The target was a cold-shock domain (CSD) protein from Bradyrhizobium, and the sequence used may represent just one domain of it.

Target sequence: MNQGRVLNWNPDRFFGFIRNDNEREADVFCHGSALPRGVDELKPGDRVSFDTEISKRTGKMQATNVRVLP

Its binding site combined aromatic strand residues (Phe14, Phe15, Phe17, Phe29 and His31) with a short helical stretch at Gly32 and Ser33. Loops supplied Asp12 and Arg13, the segment from Leu35 to Asp40, and Arg57 and Thr58.

The binder was an antibody Fv that began as: VH: QVQLQQSGPRLVRPSQTLSLTCAISGDSISKEFVLWSWIRQSPSRGLEWLGRTILFRRWRNDYAVSVKSRITVNPDTSRNQFTLQLNSVTPEDTALYYCARAQLPSAPGEEFFDYWGQGTLVTVSS VL: QSALTQPASVSGSPGQSITISCTGTSSDIGSSDAVSWYQQHPDKAPKVLLYEVSKRPSGVSSRFSGSKSGNTASLTISGLQAEDQADYHCSSPSYKEGYVFGGGTKLTVL

Predicted structure:
Amino acid sequence: MNQGRVLNWNPDRFFGFIRNDNEREADVFCHGSALPRGVDELKPGDRVSFDTEISKRTGKMQATNVRVLP
Amino acid sequence: QVQLQQSGPRLVRPSQTLSLTCAISGDSISKEFVLWSWIRQSPSRGLEWLGRTILFRRWRNDYAVSVKSRITVNPDTSRNQFTLQLNSVTPEDTALYYCARAQLPSAPGEEFFDYWGQGTLVTVSS
Amino acid sequence: QSALTQPASVSGSPGQSITISCTGTSSDIGSSDAVSWYQQHPDKAPKVLLYEVSKRPSGVSSRFSGSKSGNTASLTISGLQAEDQADYHCSSPSYKEGYVFGGGTKLTVL
Repeated sequence: MNQGRVLNWNPDRFFGFIRNDNEREADVFCHGSALPRGVDELKPGDRVSFDTEISKRTGKMQATNVRVLP
Repeated sequence: QVQLQQSGPRLVRPSQTLSLTCAISGDSISKEFVLWSWIRQSPSRGLEWLGRTILFRRWRNDYAVSVKSRITVNPDTSRNQFTLQLNSVTPEDTALYYCARAQLPSAPGEEFFDYWGQGTLVTVSS
Repeated sequence: QSALTQPASVSGSPGQSITISCTGTSSDIGSSDAVSWYQQHPDKAPKVLLYEVSKRPSGVSSRFSGSKSGNTASLTISGLQAEDQADYHCSSPSYKEGYVFGGGTKLTVL
């Protein structure tokens, strides 16, 4: 379980990047399919919790189970 | 095997609406995160992206600034196809029109048009 | 005027290597690695050669390679063959224009 802040969001392509609160971790790609029901996009500055996984298709780390924190 | 088959009129008069259809076989328009797109080509402008529709929980459109006021791209889920409607055409809209598919990636950098229709040459002339 | 600038034509002899440039701006080529290249033979639809700057889809020869530096992407074709004679187009997402293509480059194999 990681926490971070959304850096940016591309609303036309439904992805963005999350900066992990742990400064040793790289920024994480977040695809729209990782968002919870009722959340169609993130906004820069949103606080989020998330897990990470290595995509089998690309070999790159991506966010999963993303939730927007109050 | 995915195939995109285009249809529509090849001659359109100025001020009228250009309408083209792209029928999909070997794939479903109802897949999420697929960019169902229209691209045209002319000697003076080369390839020009016009716009697309995409399903992500609901249908969403994005259009090139140059045509945004005149263009509509619509899915037709019952016929597994999508359409281009370009209003108020002028001779500058004469071009070879393609429909194309791209998948919106699960990683940055993977957006590319992997399947294209055969092309429809549309002439706008009186 | 195309949003991405390519040379209008290039030529080479069989067996040689050629490079086609594609120059954009910070709002397209410079904003991400989502650069693609398409090959188009006469009277045919374009076919993707490279995506994500340098990645080849299954079935595309390793003779096609790509790179990017700043706002300029490059396609290199090594071991030039007669069937490489075609038009080549670069493309990129653009946060200002949606999606943009280059004007195309005609490759002649002599």

Residues are numbered sequentially along each chain, not by an antibody scheme. Binder residues carry the label VH or VL, so VH Arg57 is distinct from target Arg57. All structures and effects on binding were computed predictions, not measurements. Each step mutated the working design, meaning the best one found up to that point.

## Step 1: VH position 35

Mutating VH leucine 35 to glutamate, in CDR-H1, shifted predicted binding favorably. Neither side chain made a steady contact with the target, so direct contacts did not explain the gain from this exchange of a hydrophobic residue for an acidic one. VH Glu35 entered the working design.

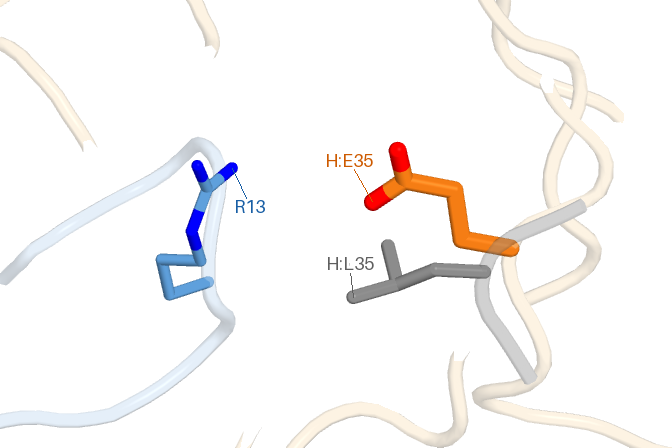
VH leucine 35 to glutamate beside target Arg13, with the old side chain gray, the new one orange and the target blue. The close-ups each come from a single predicted structure, whose polar contacts are dashed; a bond that most other predictions lack is treated as absent in the text.

## Step 2: VH position 110

Changing VH glutamate 110 to aspartate, in CDR-H3, left the binder about as potent as the working design in the prediction. The glutamate had formed a salt bridge with target Arg57, whereas aspartate, one methylene shorter, only grazed target Thr58. That bridge therefore seemed to contribute little. The mutation was not kept.

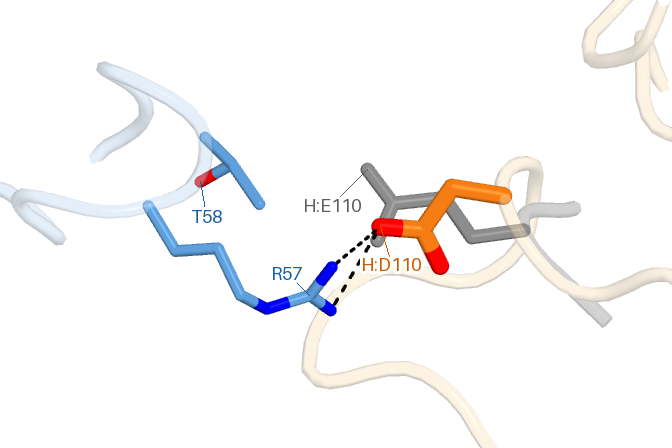
VH glutamate 110 to aspartate, with target Arg57 and Thr58.

## Step 3: VH position 33

With VH phenylalanine 33 changed to tyrosine, in CDR-H1, modelled binding came out weaker than for the working design. The phenylalanine had rested against target Phe14, His31, Gly32 and Ser33. Tyrosine added a hydrogen bond to the Ser33 backbone but lost the Gly32 contact, suggesting that the hydroxyl disturbed the seating of the ring. Phenylalanine stayed.

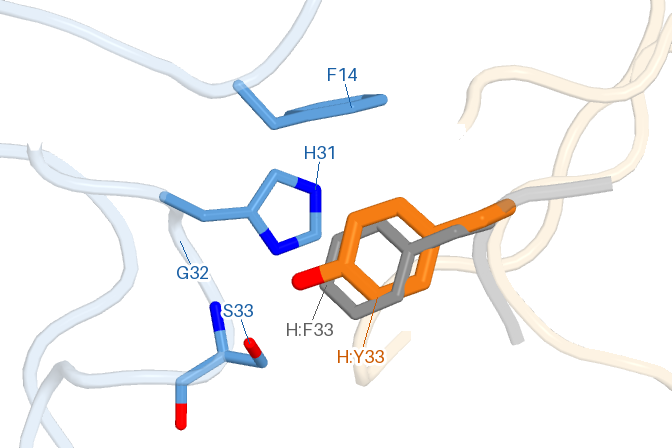
VH phenylalanine 33 to tyrosine, with target Phe14, His31, Gly32 and Ser33.

## Step 4: VH position 33

In terms of predicted binding, VH phenylalanine 33 to glutamine made the binder far inferior to the working design. The mutant could not be placed reliably on the target, so its contacts were unknown. A flexible amide was probably a poor substitute for a ring lying against target Phe14 and His31. The mutation was discarded.

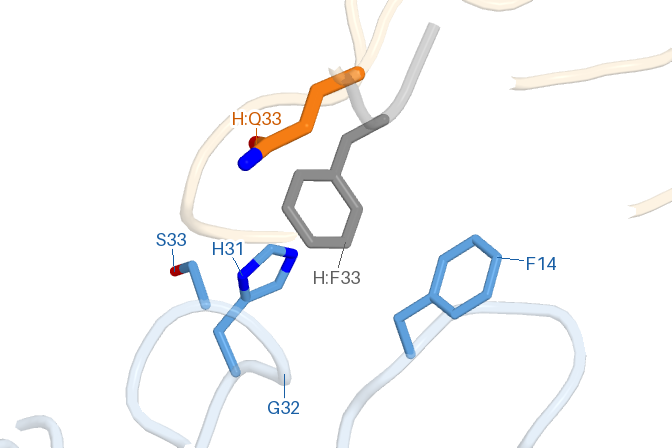
VH phenylalanine 33 to glutamine, with target Phe14, His31, Gly32 and Ser33.

## Step 5: VH positions 32 and 33, VL position 97

When VH glutamate 32 to leucine, VH phenylalanine 33 to tyrosine and VL glutamate 97 to phenylalanine were introduced together, the computed verdict was a large impairment. VH position 32 (CDR-H1) and VL position 97 (CDR-L3) had no stable target contact before or after. VH Tyr33 again hydrogen-bonded to the backbone of target Ser33, but now lost Phe14 as well as Gly32. New contacts from VH Arg57 to target Gly32 and from VH Pro105 to target Phe15 apparently did not compensate. The tyrosine probably contributed, given step 3, and none of the mutations was kept.

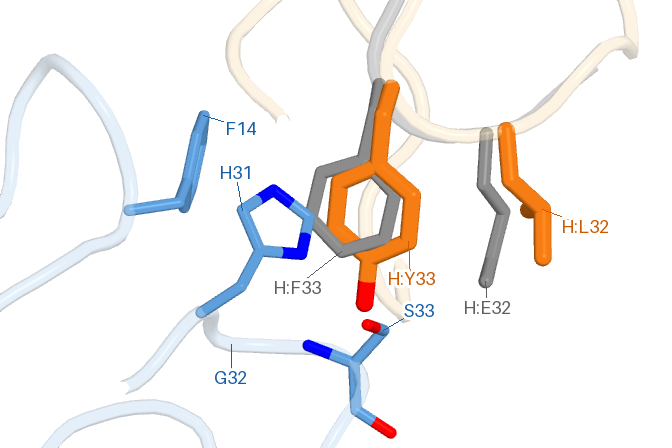
VH phenylalanine 33 to tyrosine and glutamate 32 to leucine, with target Phe14, His31, Gly32 and Ser33.

## Step 6: VH position 57

With VH arginine 57 to tyrosine applied in CDR-H2, predicted binding was sharply reduced. The arginine had hydrogen-bonded to the backbone of target Leu35, Pro36 and Val39 while forming a salt bridge with Asp40. The mutant gave no trustworthy bound structure, but a neutral phenol was unlikely to replace a charged group so rich in hydrogen-bond donors. Arginine was retained.

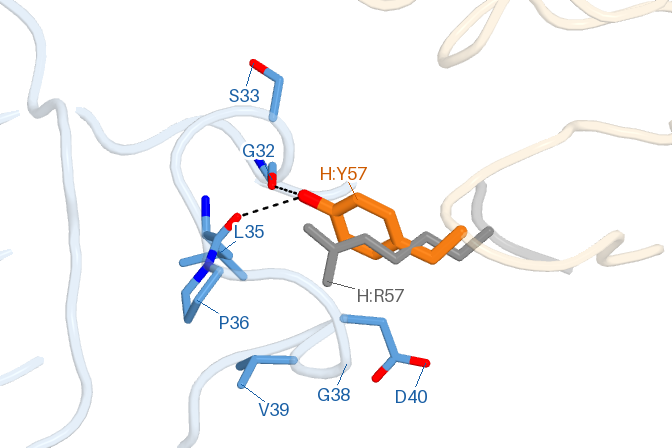
VH arginine 57 to tyrosine, with target Leu35, Pro36, Val39 and Asp40.

## Step 7: VH position 57

VH arginine 57 to asparagine, placed in the working design, shifted modelled binding very unfavorably. Asparagine hydrogen-bonded to target Asp40, and VH Glu110 gained a contact with target Thr58, but the salt bridge and backbone bonds were gone. Polarity alone seemed insufficient without arginine's reach and charge, and the mutation was dropped.

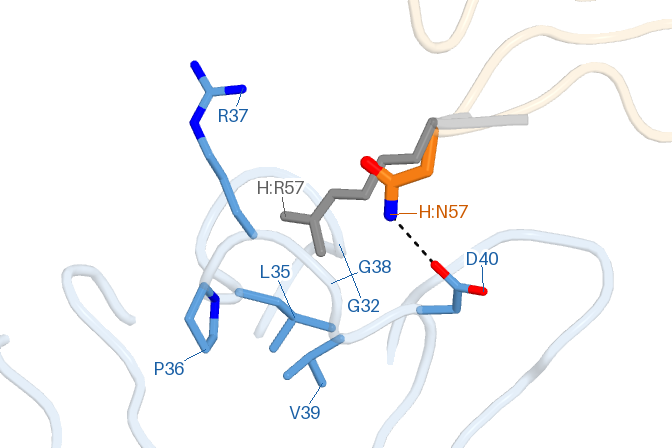
VH arginine 57 to asparagine, with the target loop from Leu35 to Asp40.

## Step 8: VH positions 104, 105 and 111

Together, VH leucine 104 to isoleucine, proline 105 to glutamine and glutamate 111 to tyrosine, all in CDR-H3, rendered the binder more potent in the prediction. VH Ile104 still lay against target Arg13, lost Phe14 and made a backbone hydrogen bond to His31. VH Pro105 had made such a bond, whereas its replacement only brushed that histidine. VH Tyr111 kept the packing against target Arg13 without the former salt bridge.

Elsewhere, the backbone of VH Pro108 gained a hydrogen bond to target Arg13, and VL Glu52 lost its salt bridge with target Lys60. Removing a proline may have let the loop settle differently, but no single mutation could be credited. All three were carried forward.

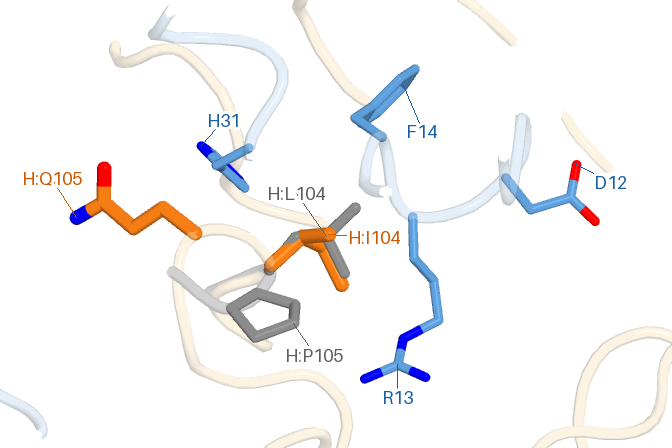
VH leucine 104 to isoleucine and proline 105 to glutamine, with target Asp12, Arg13, Phe14 and His31.

## Step 9: VH positions 33, 57 and 104

With VH phenylalanine 33 to leucine, arginine 57 to lysine and isoleucine 104 to valine, computed binding came out far weaker. VH Leu33 touched target Phe14 and His31 but no longer Gly32 or Ser33. VH Lys57 kept only the backbone bond to target Val39 and met Asp40 without a salt bridge. VH Val104 lost the bond to target His31, although VL Glu52 regained its bridge to target Lys60. Each seemingly conservative mutation thus shed contacts, and their shares of the loss could not be separated. None was kept.

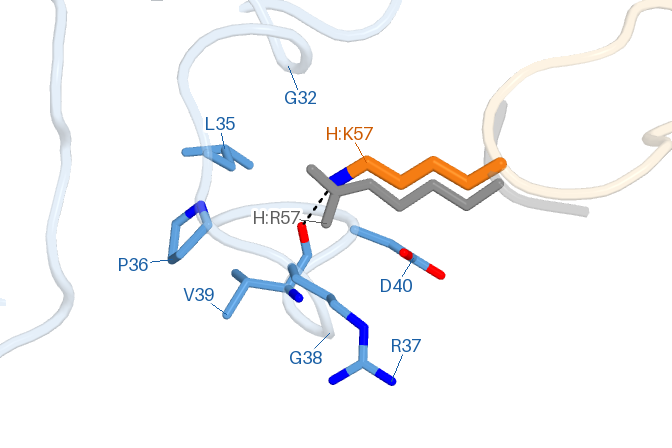
VH arginine 57 to lysine, with the target loop from Leu35 to Asp40.

## Step 10: VH position 104

In terms of expected binding, VH isoleucine 104 to leucine made the binder superior to the working design. The restored leucine kept the backbone hydrogen bond to target His31 but not the packing against Arg13, so the contacts offered no clear explanation. The result did imply that the gain in step 8 came from VH Gln105, VH Tyr111 or both. Leucine joined them in the working design.

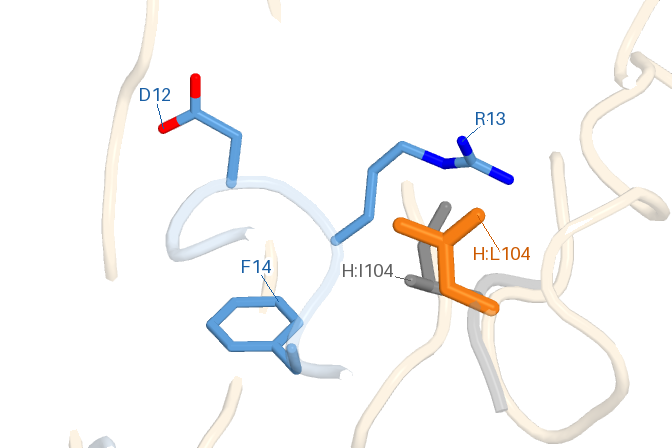
VH isoleucine 104 to leucine, with target Asp12, Arg13 and Phe14.

## Step 11: VH positions 54, 106 and 111

When VH isoleucine 54 to leucine, serine 106 to threonine and tyrosine 111 to glutamate were introduced, the predicted verdict was severe impairment. VH Leu54, in CDR-H2, still lay against target Phe14. In CDR-H3, VH Thr106 touched target Arg57 but lacked serine's hydrogen bond, and VH Glu111 touched target Arg13 without recovering its original salt bridge. Target Arg13 also traded its bond to the VH Pro108 backbone for one to VL Gly98, and came near the like-charged VH Arg52. Disturbance at either target arginine may have mattered. The set was rejected.

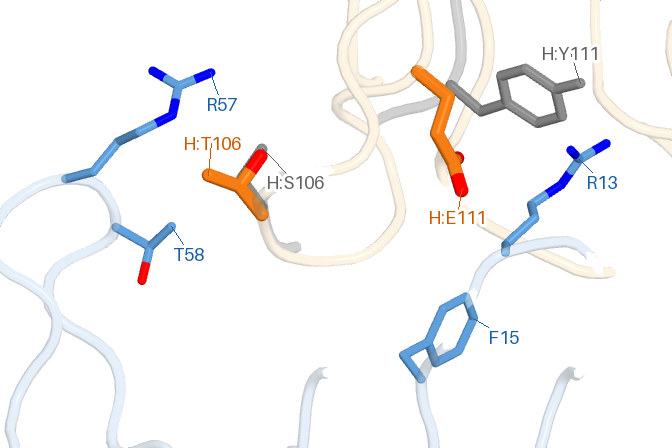
VH serine 106 to threonine and tyrosine 111 to glutamate, with target Arg13, Phe15, Arg57 and Thr58.

## Step 12: VH position 33

With VH phenylalanine 33 to tyrosine applied to the updated working design, modelled binding was greatly reduced. As in step 3, the ring lost target Gly32 and gained a hydrogen bond to the Ser33 backbone. The altered CDR-H3 had evidently not made the hydroxyl acceptable, so phenylalanine remained.

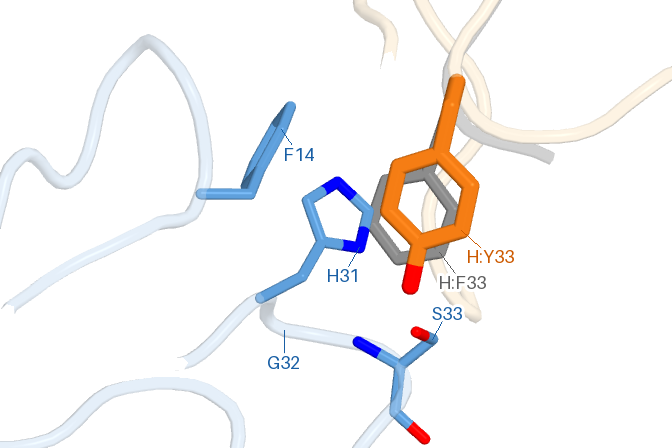
VH phenylalanine 33 to tyrosine, with target Phe14, His31, Gly32 and Ser33.

## Step 13: VH positions 56, 104 and 106

Placed in the working design, VH phenylalanine 56 to tyrosine, leucine 104 to asparagine and serine 106 to lysine shifted predicted binding unfavorably. VH Tyr56, in CDR-H2, preserved the packing against target Phe14, Gly32 and Asp40 and added hydrogen bonds to the backbone of Gly32 and Asp40. VH Asn104 lost the bond to target His31 and only skimmed target Arg57. VH Lys106 left that arginine for target His31, perhaps through charge repulsion. The CDR-H3 losses may have outweighed the new bonds, and nothing was carried forward.

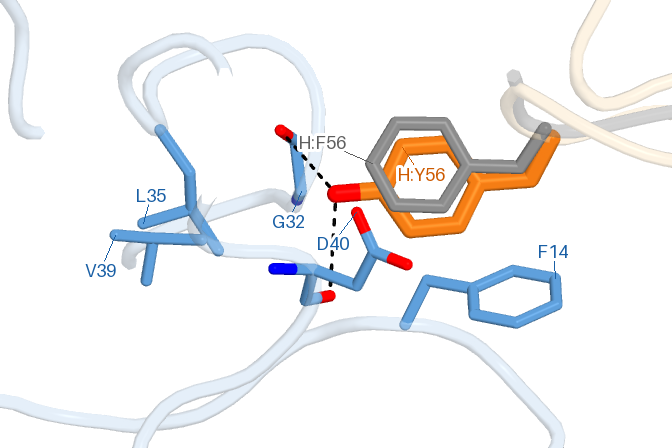
VH phenylalanine 56 to tyrosine, with target Phe14, Gly32 and Asp40.

## Step 14: VH positions 33, 107 and 109

VH phenylalanine 33 to lysine, alanine 107 to phenylalanine and glycine 109 to glutamine were predicted to render the binder far less potent. No dependable bound arrangement emerged. In CDR-H3, VH Ala107 had lightly touched target Phe29 and Thr58, and VH Gly109 had grazed target Arg13. Larger residues might have crowded that loop, but losing the ring at VH position 33 could also have accounted for the result. The working design was unchanged.

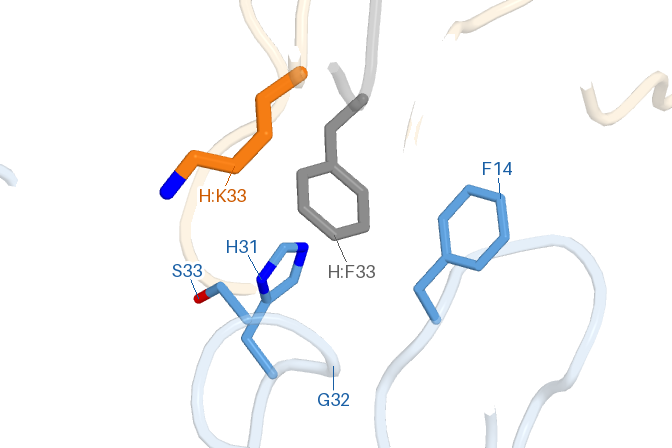
VH phenylalanine 33 to lysine, with target Phe14, His31, Gly32 and Ser33.

## Step 15: VH position 33

With VH phenylalanine 33 changed to asparagine, computed binding came out weaker. The small amide scarcely reached target Phe14 and His31. Other contacts shifted too: VH Phe56 exchanged target Asp40 for Ser33, and VH Leu104 lost its bond to target His31. Added links from VH Arg57 to target Gly32 and from VL Glu52 to target Lys60 apparently could not make up for the ring. The mutation was set aside.

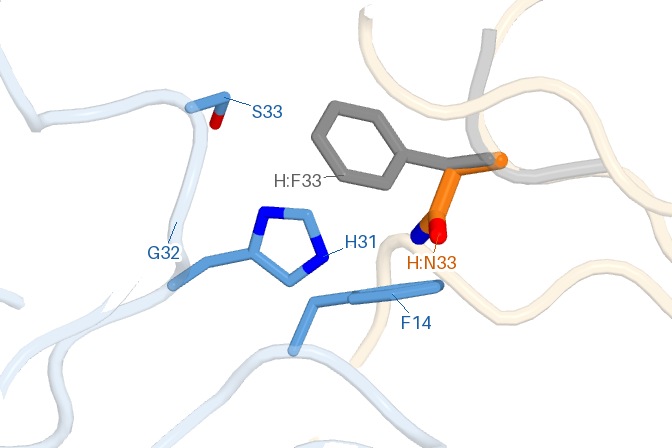
VH phenylalanine 33 to asparagine, with target Phe14, His31, Gly32 and Ser33.

## Step 16: VH position 54

In terms of predicted binding, VH isoleucine 54 to valine left the binder on par with the working design. Valine still lay against target Phe14, suggesting that a smaller branched side chain sufficed. VH Leu104 gained packing against target Arg13 and Phe14, and VH Gln105 hydrogen-bonded to target Arg57, without a net benefit. Isoleucine stayed.

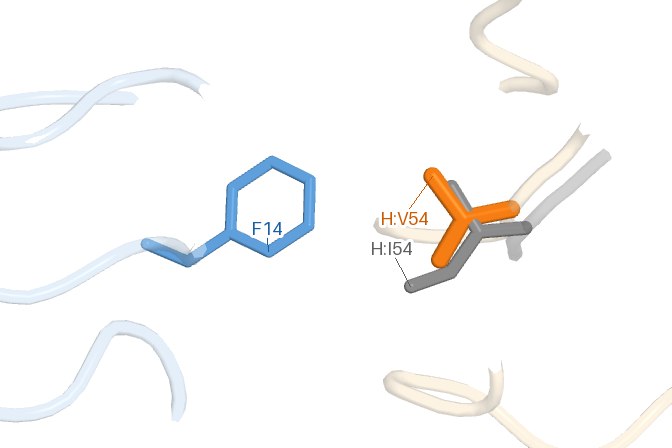
VH isoleucine 54 to valine, with target Phe14.

## The resulting design and what the target favored

The best design was the one from step 10, predicted to bind far better than the start and modelled with a confident interface. It carried VH leucine 35 to glutamate, proline 105 to glutamine and glutamate 111 to tyrosine.

Final sequence: VH: QVQLQQSGPRLVRPSQTLSLTCAISGDSISKEFVEWSWIRQSPSRGLEWLGRTILFRRWRNDYAVSVKSRITVNPDTSRNQFTLQLNSVTPEDTALYYCARAQLQSAPGEYFFDYWGQGTLVTVSS VL: QSALTQPASVSGSPGQSITISCTGTSSDIGSSDAVSWYQQHPDKAPKVLLYEVSKRPSGVSSRFSGSKSGNTASLTISGLQAEDQADYHCSSPSYKEGYVFGGGTKLTVL

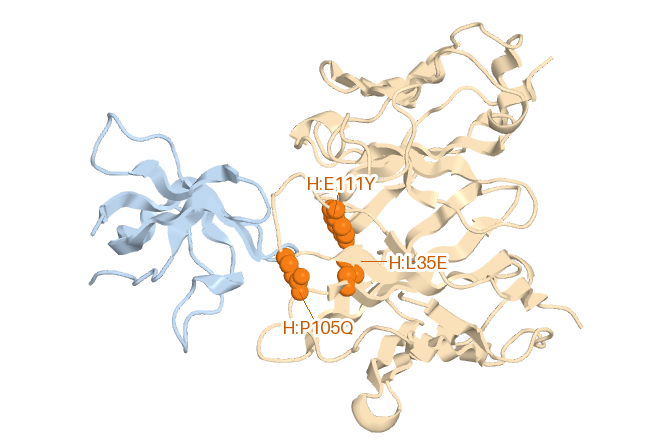
The whole final complex, with the target pale blue, the binder pale orange and side chains that differ from the start as orange spheres.

The predictions favored an interface carried by VH. They called most clearly for phenylalanine at VH position 33, against target Phe14 and His31 to Ser33, and for arginine at VH position 57, reaching the target's loop backbone and Asp40. VH Ile54, Phe56 and Arg60 also surrounded target Phe14, with valine tolerated at VH position 54.

In CDR-H3, they preferred leucine to isoleucine at VH position 104, whose backbone bonded to target His31. They favored VH Gln105 and Tyr111 as a pair, with the aromatic ring against target Arg13. The small, polar VH Ser106 hydrogen-bonded to target Arg57, although its replacements were only tested in combinations. Glutamate was favored at VH position 35 despite having no steady target contact.

The predictions argued against tyrosine or polar amides at VH position 33 and against neutral replacements for VH Arg57. Combinations that enlarged VH residues 106, 107 or 109 also fared poorly, with less certain cause. Above all, they favored preserving the close fit of VH Phe33 and the hydrogen-bond network of VH Arg57 over trading either for a new polar contact.